# Side-chain replacements in a nanobody designed against virB7

The target was the type IV secretion system putative lipoprotein virB7.

Target sequence: MRKIFLFFMATILLAACSSTQKTTTAKKAPTPEGQWEYSITDTPEGNFSGIMTVSKNGENYTASLNANGNDLPFESFNWNEDEKKATGELYYSGTSVQFQAAMNEDQMEGGLAAMGMVFPFKAMRKK

Starting nanobody, numbered sequentially along the chain: QVQLVESGGGLVQAGGSLRLSCAASGRTLSDYNVGWFRQAPGKEREIVGAIGSEDGKTYYADSVRGRVTISRDYAQNTVYLQMNSLKPEDTAVYYCAARRPATLDDSEKWRTKFYWGQGTQVTVSS

The two are predicted to dock like this:
């Protein structure tokens, strides 16, 4: 399984976008479906970034993390509309990794949990 | 802050055993999750296994499962990696690293950093 080793320059934009929060009035019920520029930081193997693709197939979601053409599929990806929260599971190097992220407009923020540690996850929706 | 020093590496024949030590100073290691990592020449660093601070639960990578054991010695402030049935593929520099525990619902703890040792070389000859 190939590791994702790209430096993520878009992380700076996510920080700037969230510096002062006002609730944006949204009439739509957005879903996590689509493509996202993500970053995972502070792992023992460095920072990772790339494209997360979330697809809806019937009533179910599927997702994968991609960088430089290498895919890591989620074993599960679930969306809670009431909490606006995605949860999931993947395997990396033989280790179970739990995923959780809250979606707010075009941003996701959460973490990946493995081995009793949590690694921050952030994403912005790709246009 | 915690400072880590690995020891116990060396040259060993295939099928042999080694015990690596990760000794800590500055802070008690009992408050930290401790991981063992390795990096072979020309390869990316990979996890070998880890031991939790609060529950003592251990995790092992598939490539070493059944051949390694991680344990703590609280009196000596040390975490061990016992490696058995060693293979030439286990040749690498081995590192320990410590980080405070965190959960998905405690985001304040996600910003803690890893504290790394300098590494110890393990060479397994055929």
């Amino acid at each position: 399984m190939r590791k994702i080793f790209l430096f993520f320059m878009a992380t700076i934009l996510l920080a700037a976008c969230s510096s002062t929060q006002k609730t944006t009035t949204a009439k739509k019920a957005p879903t996590p479906e689509g493509q996202w520029e993500y970053s995972i930081t502070d792992t023992p193997e460095g920072n990772f970034s790339g494209i997360m693709t979330v697809s809806k197939n019937g009533e179910n979601y599927t997702a994968s993390l991609n960088a430089n053409g290498n895919d890591l599929p989620f074993e599960s990806f679930n969306w809670n509309e009431d909490e606006k929260k995605a949860t999931g599971e993947l395997y990396y190097s033989g280790t179970s990794v739990q995923f959780q992220a809250a979606m707010n407009e075009d941003q996701m923020e959460g973490g990946l949990a493995a081995m009793g540690m949590v690694f921050p996850f952030k994403a912005m929706r790709k246009k | 802050q915690v400072q880590l020093v690995e020891s116990g590496g060396g040259l060993v024949q295939a099928g042999g055993s080694l015990r690596l030590s990760c000794a800590a100073s500055g802070r008690t290691l009992s408050d930290y999750n401790v991981g063992w990592f390795r990096q072979a020449p020309g390869k990316e660093r990979e996890i070998v296994g880890a031991i939790g601070s609060e529950d003592g639960k251990t995790y092992y990578a598939d490539s070493v499962r059944g051949r390694v054991t991680i344990s703590r010695d609280y009196a000596q402030n040390t975490v061990y990696l016992q490696m058995n049935s060693l293979k030439p593929e286990d040749t690498a520099v081995y590192y320990c690293a410590a980080r405070r525990p965190a959960t998905l619902d405690d985001s304040e703890k996600w910003r803690t950093k890893f504290y790394w040792g300098q590494g110890t070389q393990v060479t397994v000859s055929s």

Every structure and outcome below came from a computed prediction of the complex and its interface, not from measurement.

## 1. Phe114 to Leu

Replacing Phe114 in CDR3 with Leu was predicted to be damaging. The phenyl ring had rested against target Thr43, Pro44, Met117 and Phe119, whereas the Leu design could not be placed reliably. In this background, the smaller side chain may have left that largely nonpolar patch underfilled. The starting nanobody remained the parent sequence.

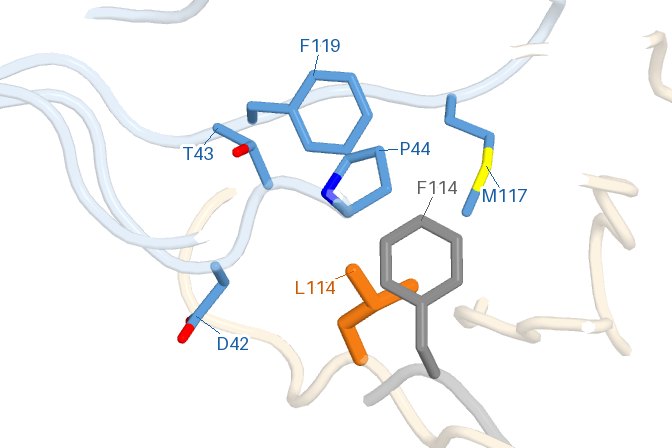
Phe114 to Leu, with the old side chain gray, the new one orange, and target residues including Pro44, Met117 and Phe119 blue. Only one of the repeated predictions is pictured each time, with dashes for its possible hydrogen bonds; some don't hold up in repeat predictions, and the text doesn't count them.

## 2. Leu104 to Asn

With Leu104 to Asn in CDR3, predicted affinity was far lower. Leucine had covered target Gln98, Gln100, Gly111, Ala113 and Val118, and no dependable binding mode emerged without it. A short, polar amide was probably a poor substitute for its hydrophobic bulk, and Leu104 stayed.

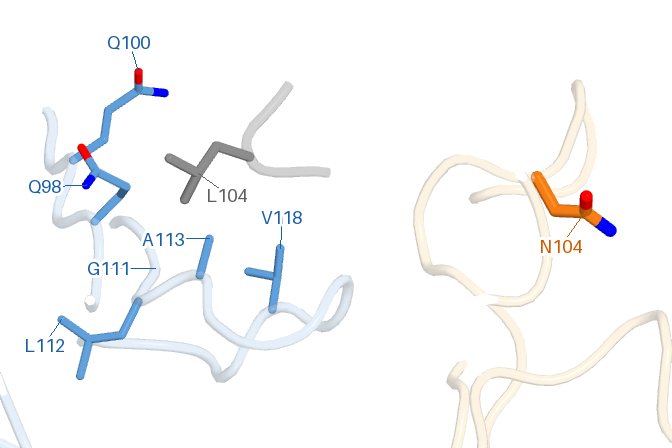
Leu104 to Asn, laid onto the earlier pose near target Gln98, Gln100, Ala113 and Val118.

## 3. Ala50 to Phe

Ala50 to Phe, in CDR2, outperformed the parent sequence in silico and was carried forward. Alanine had touched target Met115, while the ring reached Met117, plausibly benefiting from the good fit between aromatic and methionine side chains. The gain came despite three lost contacts: binder Ile47, Phe114 and Trp116 with target Met115, Phe119 and Pro44, respectively.

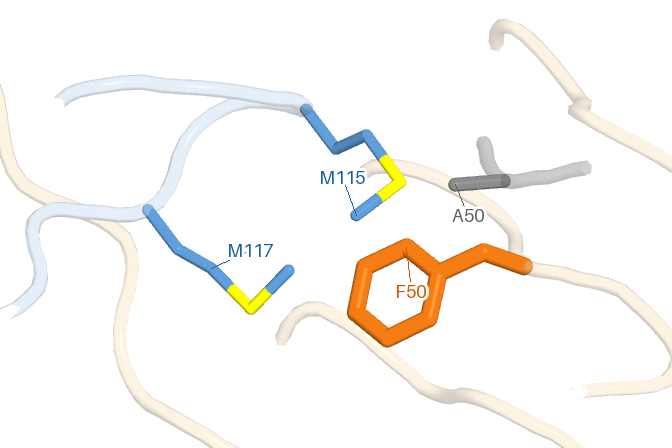
Ala50 to Phe beside target Met115 and Met117.

## 4. Thr103 to Ile

The CDR3 replacement Thr103 to Ile was predicted to be severely damaging and was dropped. Threonine had only grazed target Val118, and the new complex was too uncertain to interpret, so the contacts did not explain a loss this large.

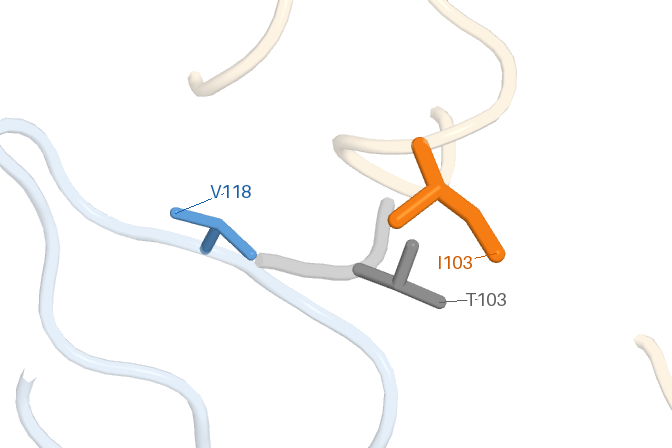
Thr103 to Ile, laid onto the earlier pose beside target Val118.

## 5. Arg99 to Lys

Arg99 to Lys, in CDR3, underperformed in silico. Arginine had formed a salt bridge with target Asp42 and hydrogen bonds to the backbones of Asp42 and Val118. Lysine kept only the packing against target Met117 and Phe119, although binder Phe50 picked up target Met115. Positive charge alone apparently could not stand in for the guanidinium group's bonds, and the parent sequence was unchanged.

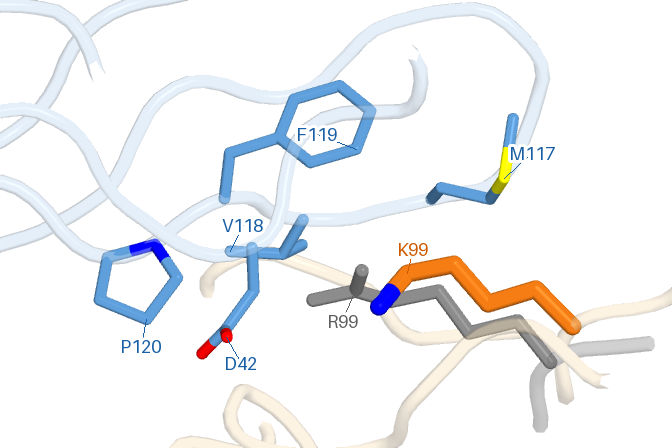
Arg99 to Lys with target Asp42, Met117, Val118 and Phe119.

## 6. Arg99 to Trp

Predicted affinity was higher with Arg99 to Trp, which entered the parent sequence. Tryptophan also gave up arginine's polar contacts, but it made a new hydrogen bond to the target Met115 backbone while lying against Met117. The indole's combination of a broad face and an NH donor may have repaid the loss.

The surroundings shifted too. Binder Phe50 moved from target Met117 to Met115, the binder Ile47 backbone bonded to target Glu45, and binder Leu104 reached target Leu112. Binder Asn33 lost its contacts with target Gly116 and Met117.

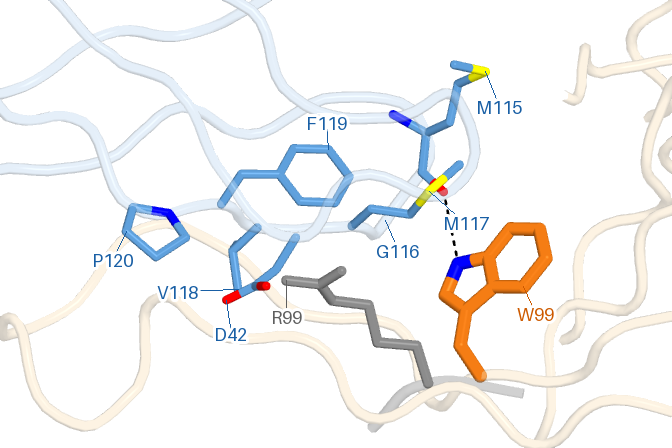
Arg99 to Trp with target Asp42, Met115, Met117 and Phe119.

## 7. Tyr59 to Lys

In CDR2, Tyr59 to Lys was predicted to be tolerated. Tyrosine had bonded to the backbone of target Ser93 and leaned on Met115, whereas lysine merely brushed Thr95. Those tyrosine contacts therefore seemed dispensable, but with nothing gained, Tyr59 stayed.

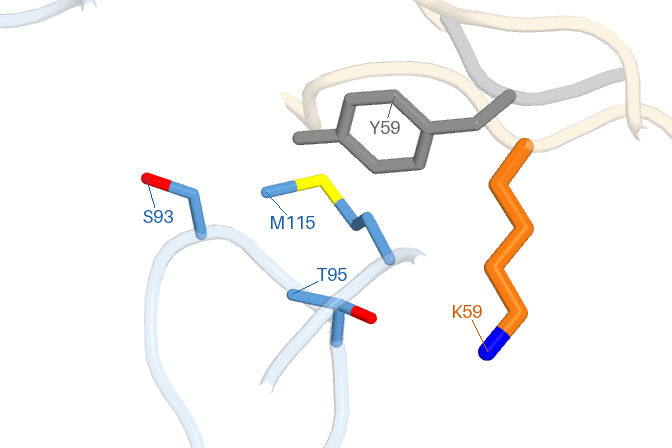
Tyr59 to Lys near target Ser93, Thr95 and Met115.

## 8. Arg111 to Lys

Arg111 to Lys, in CDR3, left predicted affinity about the same and was not adopted. Lysine preserved the salt bridge with target Asp42 and also packed against that residue, suggesting that either cation could serve here.

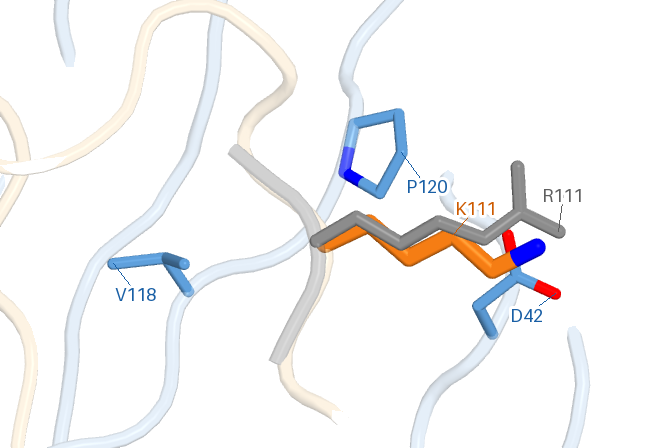
Arg111 to Lys near target Asp42, Val118 and Pro120.

## 9. Ser53 to Ala

The Ser53 to Ala design roughly matched the parent sequence in silico. Neither side chain at this CDR2 position made lasting contact with the target, so the hydroxyl probably contributed little. Serine was retained.

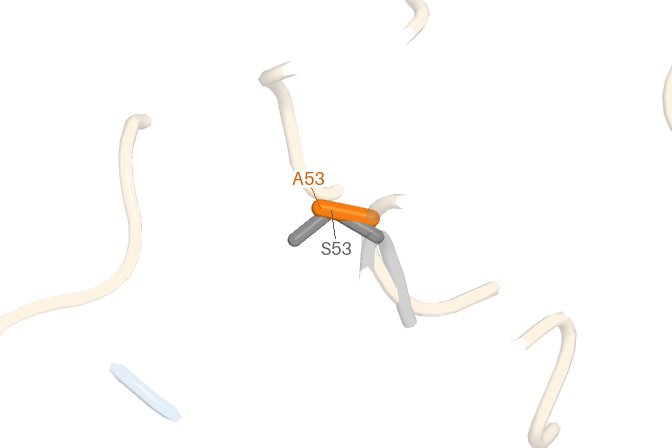
Ser53 to Ala, with no target residue close enough to be drawn.

## 10. Trp99 to Gln and Arg111 to Tyr

Together, Trp99 to Gln and Arg111 to Tyr underperformed by a wide margin in silico, and neither was kept. The pair removed both the indole that engaged target Met115 and Met117 and the charge that paired with target Asp42. No trustworthy pose remained, and the loss could not be assigned to either CDR3 replacement alone.

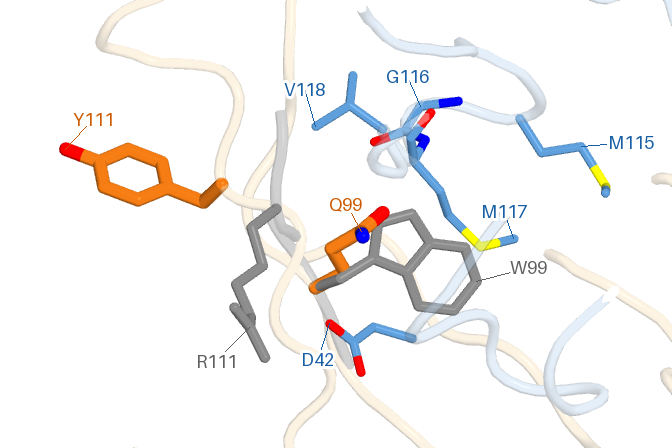
Trp99 to Gln and Arg111 to Tyr, laid onto the earlier pose near target Asp42, Met115 and Met117.

## 11. Trp99 to Leu

Trp99 to Leu lowered predicted affinity. Leucine still touched target Met117, as binder Phe50 now did too, but its side chain could not donate a hydrogen bond to the target Met115 backbone. Hydrophobicity alone appeared insufficient at this position, and Trp99 remained.

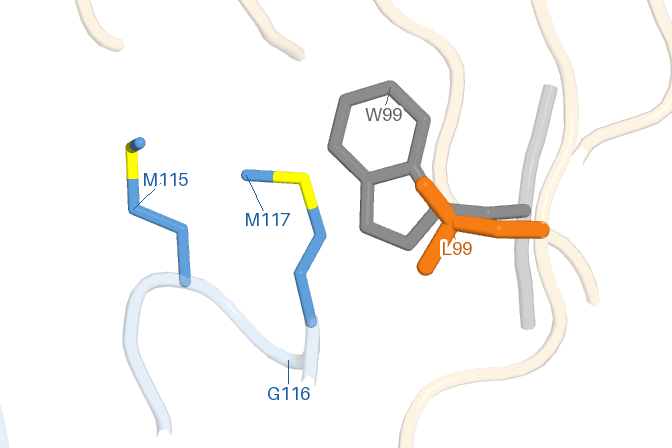
Trp99 to Leu beside target Met115, Gly116 and Met117.

## 12. Trp110 to Ser

Trp110 to Ser, in CDR3, was predicted to be tolerated, though it was not carried forward. The indole had lain over target Gly110 and Gly111. Serine only skimmed target Val118, which also lost its contact with binder Ala102. Despite its size, this tryptophan seemed to add little.

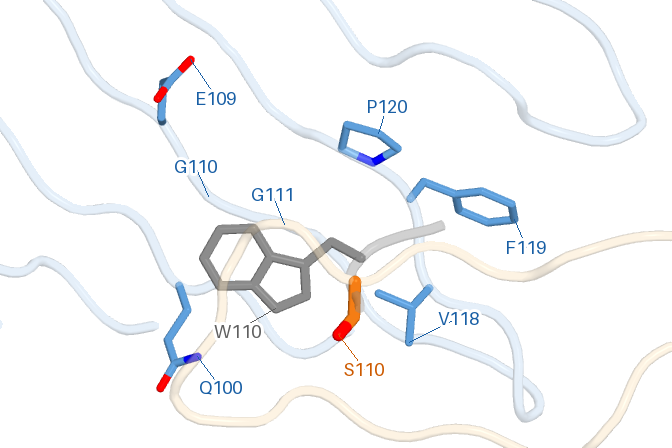
Trp110 to Ser with target Gly110, Gly111 and Val118.

## 13. Leu104 to Ser

The Leu104 to Ser design underperformed in silico and was set aside. In the parent sequence, leucine spanned two target strands, from Gln98 to Gln100 and from Gly111 to Ala113. Serine held no stable contact with either, and a new contact between binder Trp110 and target Leu112 apparently did not compensate.

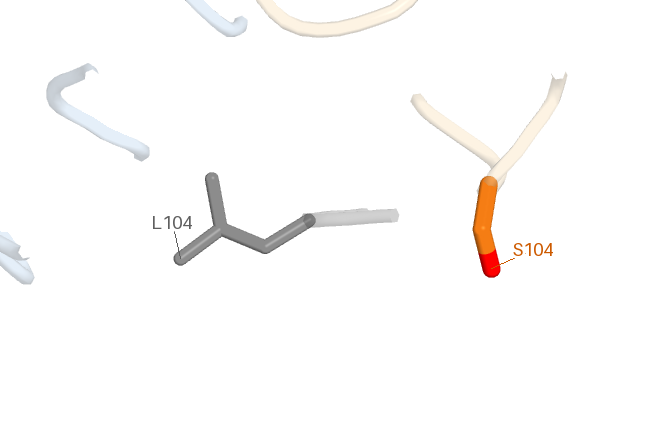
Leu104 to Ser, with the old binder laid onto the new pose and no target residue near enough to draw.

## 14. Leu104 to Val

For Leu104 to Val, predicted affinity was lower. Valine kept the hydrophobic character but made only glancing contact with target Gln100. Taken with the Asn and Ser designs, this suggested that the site needed leucine's reach as well as its nonpolar surface. Leu104 again stayed.

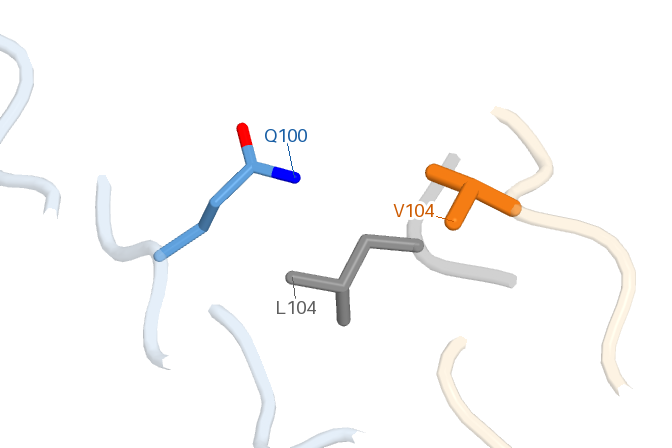
Leu104 to Val near target Gln100, with the old binder laid onto the new pose.

## 15. Lys109 to Tyr and Trp110 to Lys

Combining Lys109 to Tyr with Trp110 to Lys in CDR3 was predicted to be advantageous, and both joined the parent sequence. Lys109 had lacked a steady partner, but tyrosine hydrogen-bonded to target Gln100 and packed against it, Gly110 and Gly111. It thus took over the glycine surface from binder Trp110, while the new Lys110 scarcely reached target Val118.

Elsewhere, binder Arg111 traded its salt bridge with target Asp42 for hydrogen bonds to Thr41, and binder Ala102 lost contact with target Val118. Glycines leave room for a flat ring, which offered a plausible explanation, but neither replacement was tested alone.

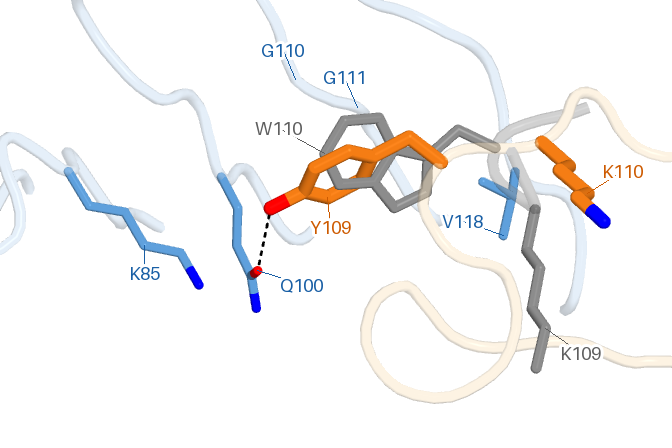
Lys109 to Tyr and Trp110 to Lys near target Gln100, Gly110, Gly111 and Val118, with the old binder laid onto the new pose.

## 16. Gly52 to Leu and Phe114 to Leu

With Gly52 to Leu in CDR2 and Phe114 to Leu in CDR3, predicted affinity was essentially unchanged, and neither was adopted. Position 52 had no persistent target contact before or after. Leu114 kept target Pro44 and Met117 but missed Phe119. Meanwhile, binder Leu104 gained target Val118, and binder Tyr59 lost target Met115.

The contrast with design 1 suggested that the need for a ring at 114 depended on context, although the influence of Leu52 could not be separated from that of the accumulated replacements.

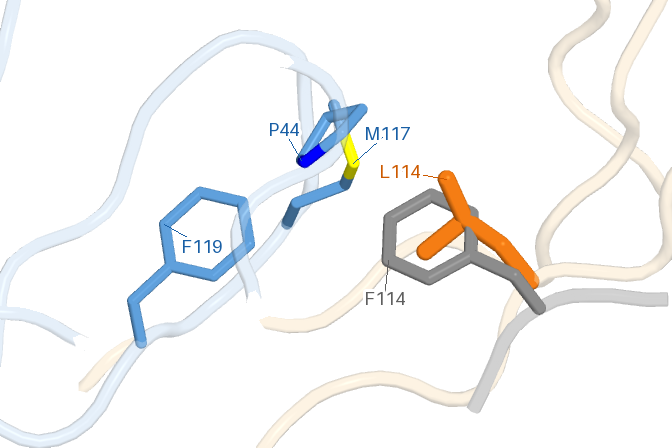
Phe114 to Leu with target Pro44, Met117 and Phe119.

## 17. Ser107 to Met

Ser107 to Met, in CDR3, was predicted to be damaging and was discarded. Serine had sat against target Val118, whereas methionine made only marginal contact with the target's Lys85 and Ala102. The longer side chain may not have fitted the space that serine occupied.

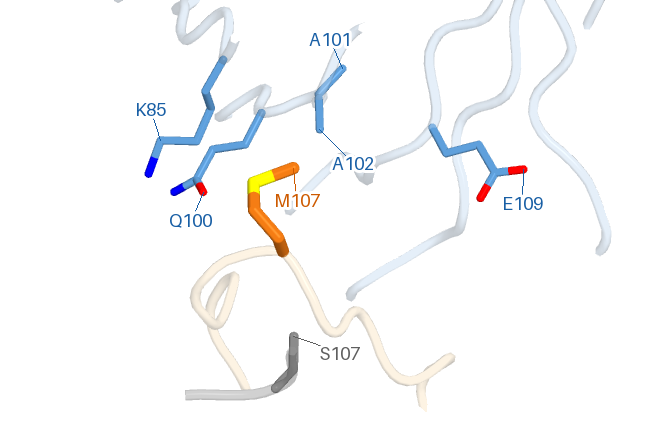
Ser107 to Met near target Lys85, Gln100 and Ala102, with the old binder laid onto the new pose.

## What the predictions favored

The best design carried Ala50 to Phe, Arg99 to Trp, Lys109 to Tyr and Trp110 to Lys. It far outperformed the starting nanobody in silico, and its interface was modelled with confidence.

Final sequence: QVQLVESGGGLVQAGGSLRLSCAASGRTLSDYNVGWFRQAPGKEREIVGFIGSEDGKTYYADSVRGRVTISRDYAQNTVYLQMNSLKPEDTAVYYCAAWRPATLDDSEYKRTKFYWGQGTQVTVSS

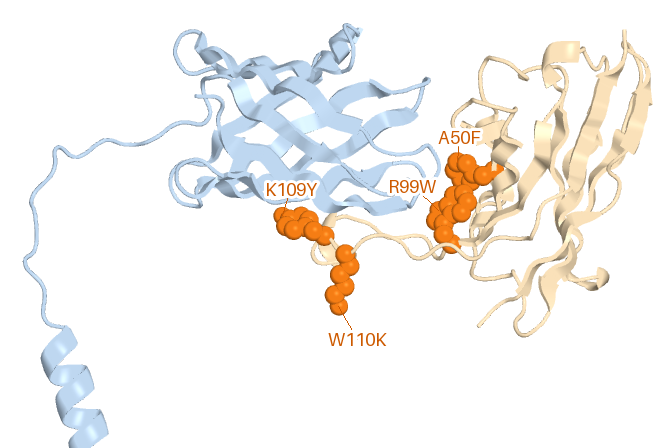
The final complex, with the target pale blue, the binder pale orange and side chains that differ from the start as orange spheres.

The predictions favored aromatic side chains around target Met115 and Met117: Phe at binder position 50, and Trp at 99, where packing came with a hydrogen bond to the target backbone. Across the target strands bearing Gln100 and Gly111, they favored leucine's hydrophobic reach at 104, alongside Tyr109 introduced with Lys110. Arg or Lys suited binder position 111 near target Asp42, and Phe114 was the more dependable choice against target Pro44, Met117 and Phe119. Binder positions 53, 59 and 110 appeared more permissive.

The predictions argued against shorter or polar residues at 104, Lys or Leu at 99, Gln99 combined with Tyr111, and the bulkier Ile103 and Met107.